The target is the BREX-3 system P-loop-containing protein BrxF from Alphaproteobacteria.

Target sequence: MIDHRAAARDAKRLLDVTGMSGGKPVLLAGDDNDRRVTLAALSELVGVLPINLNVALAQTLIDSAGTRADVGAIIAAMEPASPVLLLDRIQILLLPQLRTNAIDVLCRVARRRAICASWPGRLEQGRLRYADPDHPECLDEDATRALVLDLSTNEGTYE

Starting minibinder sequence: MKNLLTEKQEKMLREYYESTKNHEKSIINSAYIFGYILAKEGVKVTKELIESIMFNLEEMAAE

Predicted starting complex, target first:
């Protein structure tokens, strides 16, 4: 049984140290409910509201009349007074029309800001995976590029 | 609600919906992402157009 508040404290500890080692994004992996409740608990713990990136980034890109934009810079500039960024719903980063790699973007942001994102894909055999290989949004990346908190197995949470 | 999507845009939306429905369940999230897709194609995307996209997505999800 996962303790979402304990997972949130784990995530906060990871966020506190990410900037000292060149920065990696903290990723919450697990089913949608566990990610949602853990992110909400983290939000309370750090006093920062989560950003729905699917809406916020899309709106920003729509407002710029669809011109090519530096997605990482846009995200890094969000909530500039906040000590961390909590990113909910990040599927937009997987769009082929954005012509970016979602993990590359998150890593670039993490060099500038402590970030925790809810990972919508899977964690399998040390890999961050999203969609099947024949889908345009397919992604398969080495999980060591991030600090992944696996909510589905109780590994990575303390009692 | 007045449907503001053209027939081509409805076809594009159907294709988008079918490719993403198992990955993204939120109607509002999907509507904004599709709004961006249209904006990249040069379409002026208004709040009313987003609402039309949401209406169409709701009908597709109810099928």
């Amino acid at each position: 049984m996962i303790d979402h508040r304990a997972a949130a404290r784990d995530a906060k500890r990871l966020l506190d140290v990410t900037g000292m080692s060149g920065g990696k994004p903290v990723l919450l992996a697990g089913d949608d409910n566990d990610r949602r409740v853990t992110l909400a608990a983290l939000s309370e713990l750090v006093g920062v509201l989560p950003i729905n990136l699917n809406v916020a980034l899309a709106q920003t890109l729509i407002d710029s009349a669809g011109t090519r934009a530096d997605v990482g810079a846009i995200i890094a500039a969000m909530e500039p007074a906040s000590p961390v960024l909590l990113l909910d719903r990040i599927q937009i980063l997987l769009l082929p029309q954005l012509r970016t790699n979602a993990i590359d973007v998150l890593c670039r942001v993490a060099r500038r800001r402590a970030i925790c994102a809810s990972w919508p894909g899977r964690l399998e055999q040390g890999r961050l995976r999203y969609a099947d290989p024949d889908h345009p949004e397919c992604l398969d990346e080495d999980a060591t590029r991030a600090l992944v908190l696996d909510l589905s197995t109780n590994e990575g949470t303390y009692e | 609600m007045k449907n503001l999507l053209t027939e081509k845009q409805e076809k594009m939306l159907r294709e988008y919906y079918e490719s993403t429905k198992n990955h993204e369940k939120s109607i509002i999230n999907s509507a904004y992402i599709f709004g961006y897709i249209l904006a990249k194609e040069g379409v002026k995307v208004t709040k009313e157009l987003i609402e039309s996209i949401m209406f169409n997505l709701e009908e597709m999800a109810a099928e």

All structures and binding outcomes here are computed predictions, and none is measured experimentally.

## Mutant 1: position 16

The edit is arginine in place of Tyr16, a residue of the binder's first helix that only grazes target Gln91. The mutant ranks about level with the parent, here the starting design, and is set aside. Arg16 forms a salt bridge with target Glu137, while binder Ser19 gains a hydrogen bond to target His135 and binder Ile37 meets target Leu95. Exposed charge pairs compete with water, which may explain the lack of benefit.

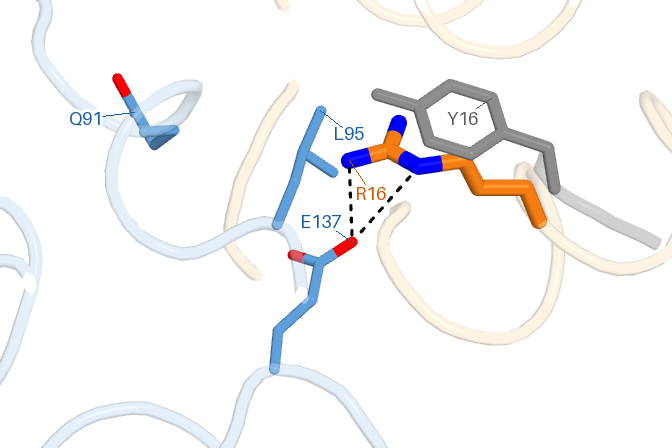
Arginine in place of Tyr16 near target Gln91 and Glu137, with the old side chain gray, the new one orange and target residues blue. Only one of the repeated predictions is pictured each time, with dashes for its possible hydrogen bonds; the discussion ignores those that don't recur across predictions.

## Mutant 2: positions 23 and 39

The binder receives asparagine in place of His23, a loop residue lying against target Tyr130 and Ala131, and serine in place of Ala39, which touches target Ile62 from the second helix. The ranking is essentially unchanged, and the parent stays. Asn23 keeps Tyr130 but loses Ala131, and Ser39 hardly reaches Ile62. New contacts from binder Tyr32 to target Gln59 and binder Tyr36 to Ile62 may offset these losses.

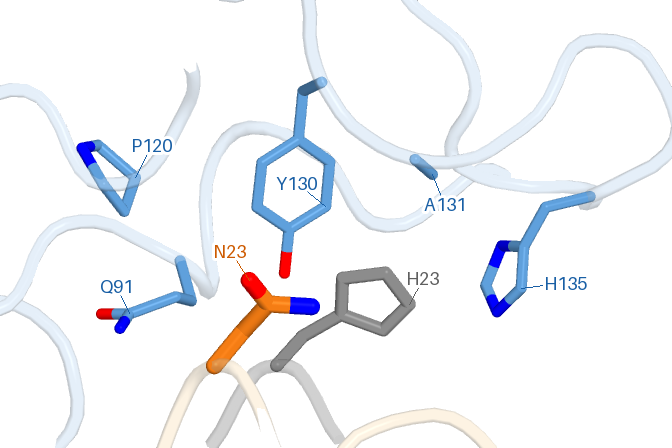
Asparagine in place of His23, with target Tyr130, Ala131 and His135.

## Mutant 3: position 24

This mutant has tyrosine in place of Glu24, a binder loop residue hydrogen-bonded to target Asn54. It outperforms the parent in silico and replaces it. Tyr24 gives up that bond and rests against target Gln91, while binder Ile37 gains contact with target Leu95. The broad ring probably buries more surface than glutamate, at a lower cost in shed water.

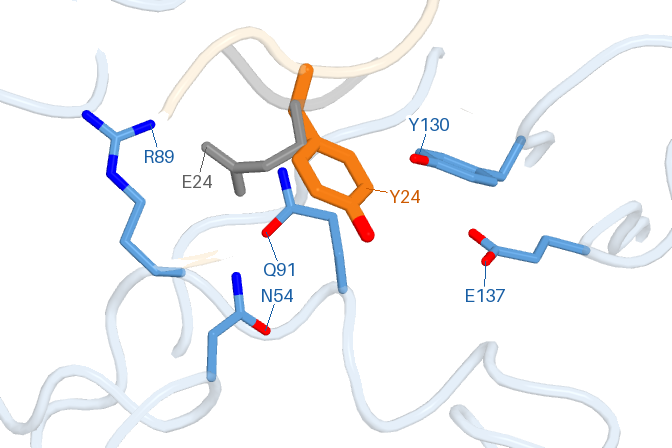
Tyrosine in place of Glu24, with target Asn54, Arg89 and Gln91.

## Mutant 4: positions 33 and 37

The binder's second helix takes leucine in place of Ile33, which contacts target Asn54, Ile92 and Leu95, and alanine in place of Ile37, which contacts target Leu95 and Gln97. The mutant ranks far worse, and both edits are dropped. The binder adopts a different pose, with Leu33 merely brushing Gln97 and Ala37 making no lasting contact. Reshaping one hydrophobic side chain and shortening another probably unseats the helix, although their effects cannot be separated.

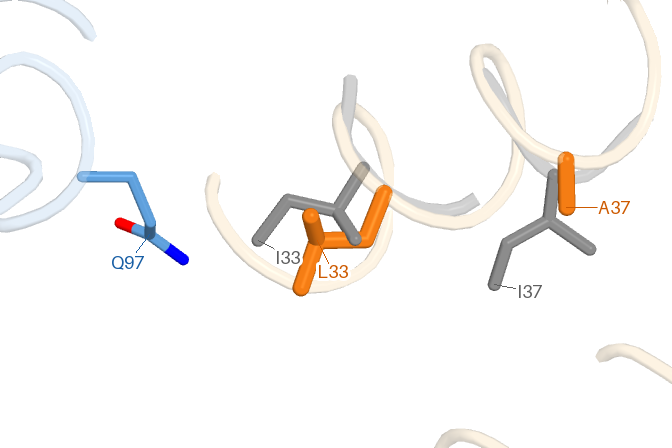
Leucine in place of Ile33 and alanine in place of Ile37 near target Gln97, with the old binder superposed on the new pose.

## Mutant 5: position 24

Here the binder carries serine in place of Tyr24, whose ring lies against target Gln91. It underperforms the parent in silico by a wide margin, so tyrosine stays. Ser24 has no persistent target contact, and a new hydrogen bond from binder Lys40 to the backbone of target Gln97 does not compensate. Serine is likely too short to reach the target from this loop.

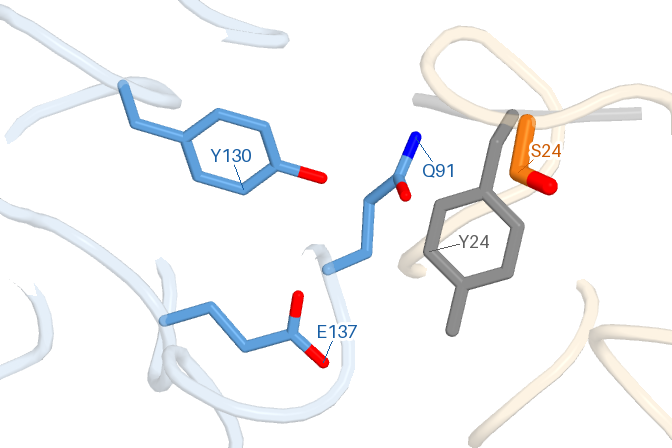
Serine in place of Tyr24, with target Gln91, Tyr130 and Glu137.

## Mutant 6: position 45

The edit is methionine in place of Val45, a binder loop residue touching target Ile62. The mutant ranks much worse and is discarded. Met45 still touches Ile62, so the contacts do not explain the drop. Compact, branched valine may hold the loop better than a long, flexible side chain.

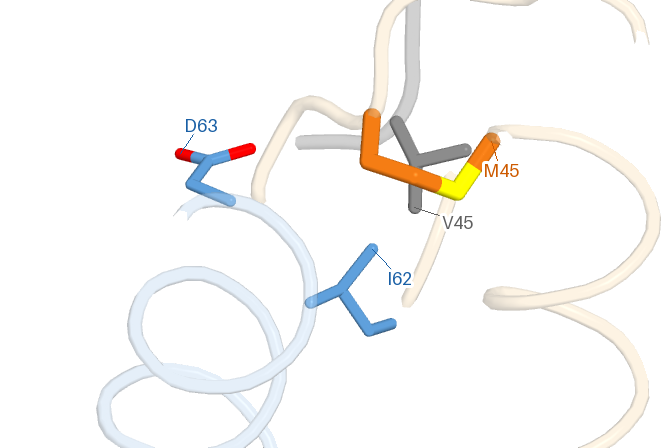
Methionine in place of Val45 near target Ile62 and Asp63, with the old binder superposed on the new pose.

## Mutant 7: positions 29 and 45

One edit is glutamine in place of Asn29, which sits in the binder's second helix, hydrogen-bonds to target Asn52 and leans on target Asn54. The other is tyrosine in place of binder Val45, next to target Ile62. Together they rank far worse than the parent, which is retained. The binder cannot be placed reliably, so no new contacts can be assigned. Either edit could be responsible, though the methionine result makes added bulk at position 45 a suspect.

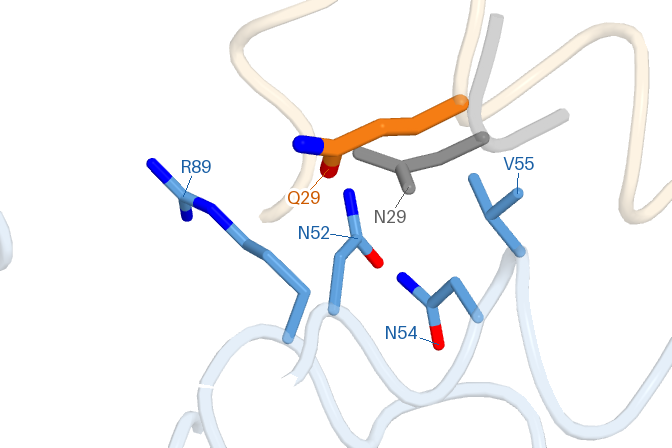
Glutamine in place of Asn29, with target Asn52, Asn54 and Arg89.

## Mutant 8: position 29

This mutant has leucine in place of Asn29, the binder's partner for target Asn52 and Asn54. It underperforms severely in silico and is not kept. The predicted placement is again too uncertain to interpret. Leucine resembles asparagine in shape but its side chain cannot hydrogen-bond, suggesting that this patch needs a polar partner.

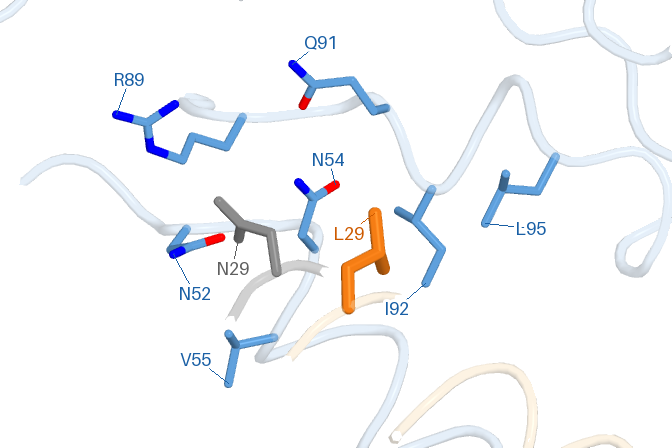
Leucine in place of Asn29, with target Asn52, Asn54, Val55 and Arg89.

## Mutant 9: position 29

The binder takes glutamate in place of Asn29, whose amide bonds to target Asn52 and sits against target Asn54. The mutant ranks better and becomes the parent. Glu29 hydrogen-bonds to both asparagines and forms a salt bridge with target Arg89, also fitting closely against these residues. A carboxylate appears well matched to this cluster of hydrogen-bond donors and positive charge. Since glutamate is as long as glutamine, length alone at this position is unlikely to explain mutant 7.

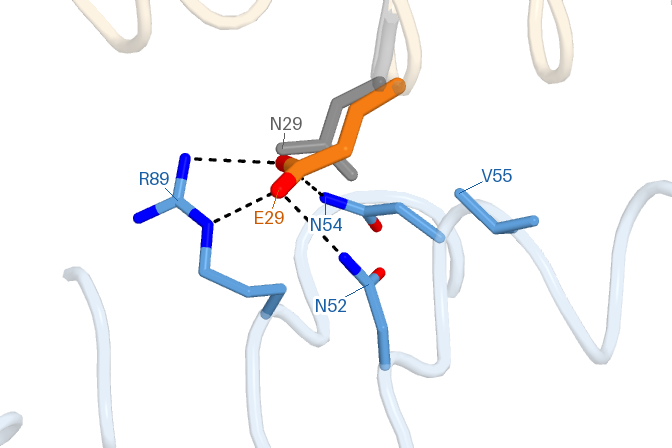
Glutamate in place of Asn29, with target Asn52, Asn54 and Arg89.

## Mutant 10: positions 25 and 29

The edits are leucine in place of Lys25, a binder loop residue without a stable target contact, and aspartate in place of binder Glu29, which engages target Asn52, Asn54 and Arg89. In silico the pair outperforms the parent, and both are carried forward. Leu25 settles against target Gln91, while Asp29 preserves the hydrogen bonds and salt bridge. Binder His23 leaves target Ala131 but gains hydrogen bonds to target Tyr130 and, through its backbone, to Gln91. Added loop packing and a less flexible acid may both help, but neither is tested alone.

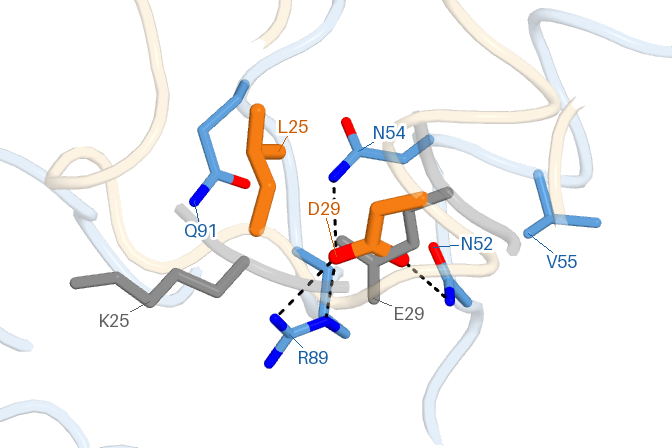
Leucine in place of Lys25 and aspartate in place of Glu29, with target Asn52, Asn54, Arg89 and Gln91.

## Mutant 11: position 36

The binder's second helix has phenylalanine in place of Tyr36, which lies against target Leu61, Leu95 and Leu98. The ranking barely moves, and tyrosine is retained. Phe36 contacts the same leucines, implying that the ring does the work on this hydrophobic patch and the hydroxyl is dispensable.

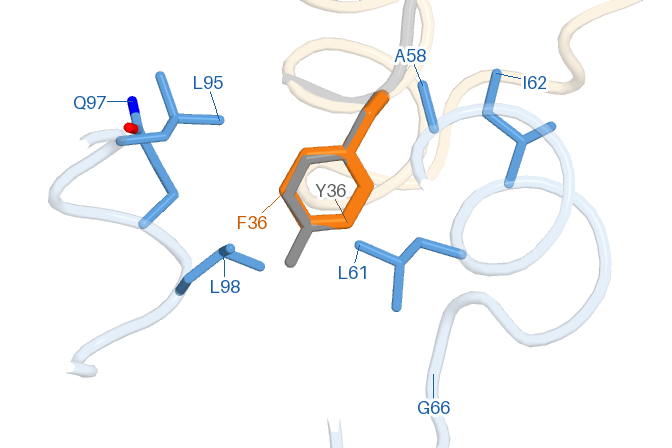
Phenylalanine in place of Tyr36, with target Leu61, Leu95 and Leu98.

## Mutant 12: positions 25 and 33

The binder carries phenylalanine in place of Leu25, which touches target Gln91, and tryptophan in place of Ile33, which meets target Asn54, Ile92 and Leu95. This mutant ranks far below the parent and is dropped. Phe25 finds no regular contact, and Trp33 keeps Ile92 and Leu95 but trades Asn54 for Gln91. The backbones of binder Ser19, His23 and Tyr24 lose hydrogen bonds to target His135, Gln91 and Arg89, respectively. Either ring, or both, may push the loop out of position.

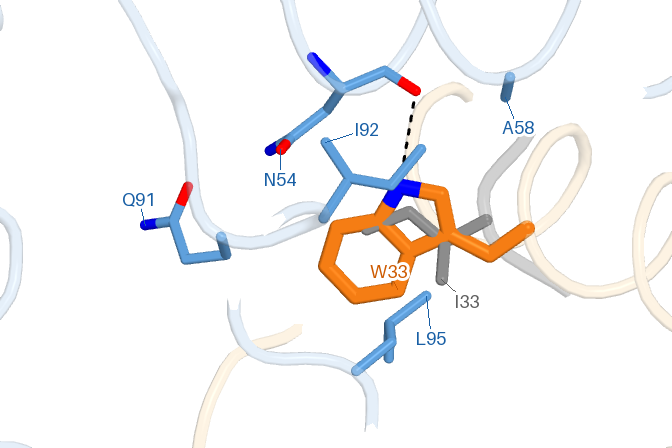
Tryptophan in place of Ile33, with target Asn54, Gln91, Ile92 and Leu95.

## Mutant 13: position 40

The edit is arginine in place of Lys40, which sits in the binder's second helix and, in this parent, only skims target Gln97. The mutant ranks on a par with the parent, which stays. Arg40 lies along Gln97 and hydrogen-bonds to its backbone, but this probably exposed contact seems to add little.

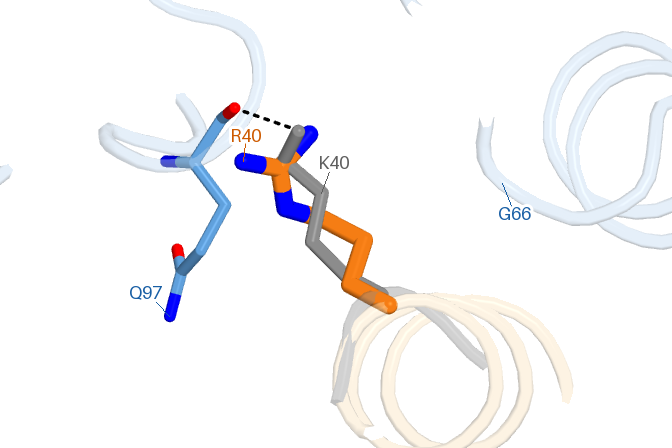
Arginine in place of Lys40, with target Gly66 and Gln97.

## Mutant 14: position 26

The binder loop takes glutamate in place of Ser26, which makes only glancing contact with target Arg89. No clear change in ranking follows, and the edit is left out. Glu26 remains marginal to Arg89, and the backbone of binder Tyr24 loses its hydrogen bond to that arginine. With Arg89 already paired to binder Asp29, another acid may have little to offer.

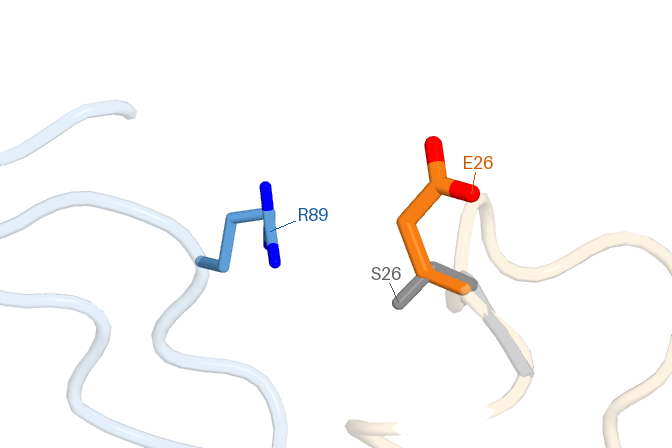
Glutamate in place of Ser26, with target Arg89.

## Mutant 15: positions 24 and 28

One edit is arginine in place of binder Tyr24, which in this parent rests on target Asp32 and bonds through its backbone to target Arg89. The other is valine in place of Ile28, which grazes target Val55 from the binder's second helix. The mutant roughly matches the parent in silico, and neither edit is adopted. Arg24 keeps the tyrosine's contacts and adds a salt bridge with Asp32, Val28 stays peripheral, and binder Ser19 gains a hydrogen bond to target His135. Considered alongside serine, this suggests that reach matters more at position 24 than aromatic character.

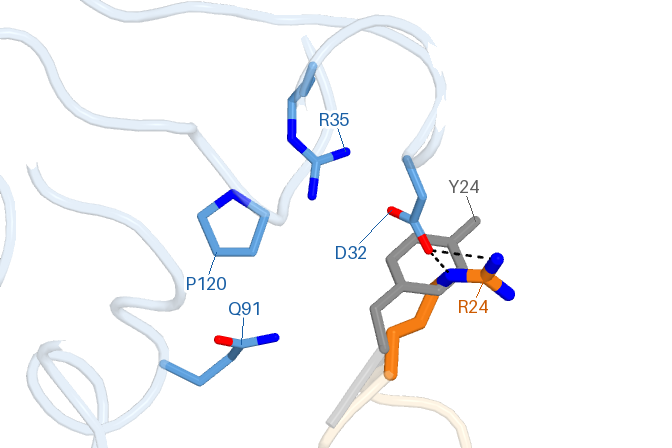
Arginine in place of Tyr24, with target Asp32, Arg35 and Gln91.

## Mutant 16: position 40

This mutant has serine in place of Lys40, the binder residue at the fringe of target Gln97. It ranks about the same, leaving the parent unchanged. Ser40 likewise scarcely touches Gln97, while binder Tyr36 gains contact with target Ala58 and binder Asp29 loses its hydrogen bond to target Asn54. Neither length nor charge appears important at position 40.

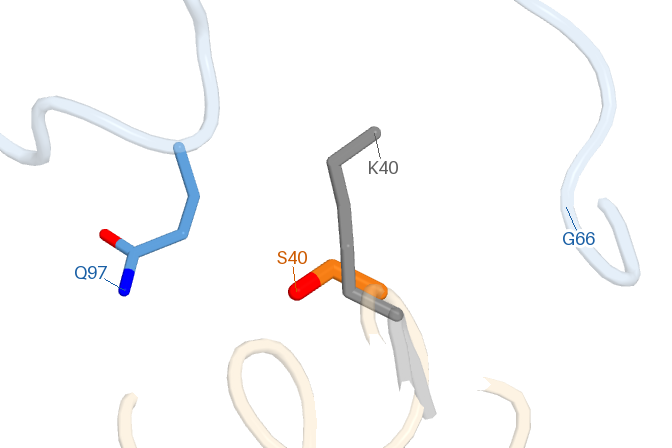
Serine in place of Lys40, with target Gly66 and Gln97.

## Mutant 17: position 33

The edit is phenylalanine in place of binder Ile33, which sits against target Asn54, Ile92 and Leu95. The mutant underperforms heavily in silico and is discarded. Phe33 keeps those contacts and adds target Gln91, while binder Tyr32 reaches target Ala58. However, the backbones of binder Ser19 and His23 lose their hydrogen bonds to target His135 and Gln91, and His23 no longer lies against target Tyr130. This lone edit echoes the tryptophan-containing mutant, suggesting that a ring here crowds Gln91 and displaces the binder loop.

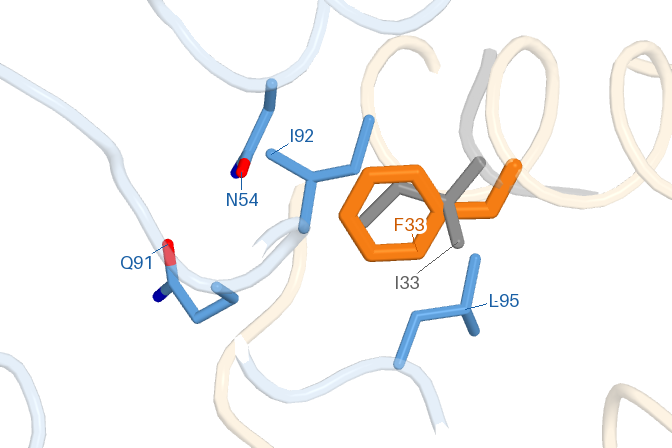
Phenylalanine in place of Ile33, with target Asn54, Gln91, Ile92 and Leu95.

## Final design and target preferences

The best design is mutant 10, with tyrosine in place of Glu24, leucine in place of Lys25 and aspartate in place of the original Asn29. It ranks far better than the starting design, and its interface is predicted with confidence.

Final sequence: MKNLLTEKQEKMLREYYESTKNHYLSIIDSAYIFGYILAKEGVKVTKELIESIMFNLEEMAAE

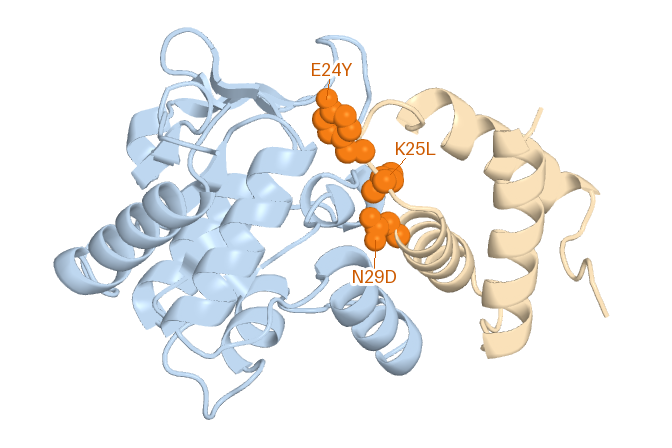
The final complex, with the target pale blue, the binder pale orange and side chains that differ from the start as orange spheres.

The predictions favor a binder that combines a polar anchor with closely fitted hydrophobic packing. The anchor is an acid at binder position 29, facing target Asn52, Asn54 and Arg89. Along the same helix, isoleucine at 33 fits target Ile92 and Leu95, and tyrosine or phenylalanine at 36 covers target Leu61, Leu95 and Leu98. Binder Tyr32, Ile37, Ala39 and Val45 extend this packing over target Val55, Leu95 and Ile62.

In the loop before that helix, the predictions favor a large side chain such as tyrosine or arginine at binder position 24. Leucine at 25 suits target Gln91, though its contribution is not isolated. The backbone hydrogen bonds from binder Ser19, His23 and Tyr24 appear worth preserving, whereas the edits tried at binder positions 16, 26 and 40 make little difference.

The predictions argue against a nonpolar side chain at binder position 29, a small one at 24 and anything bulkier than valine at 45. They also disfavor aromatic rings at 33, and leucine there combined with alanine at 37.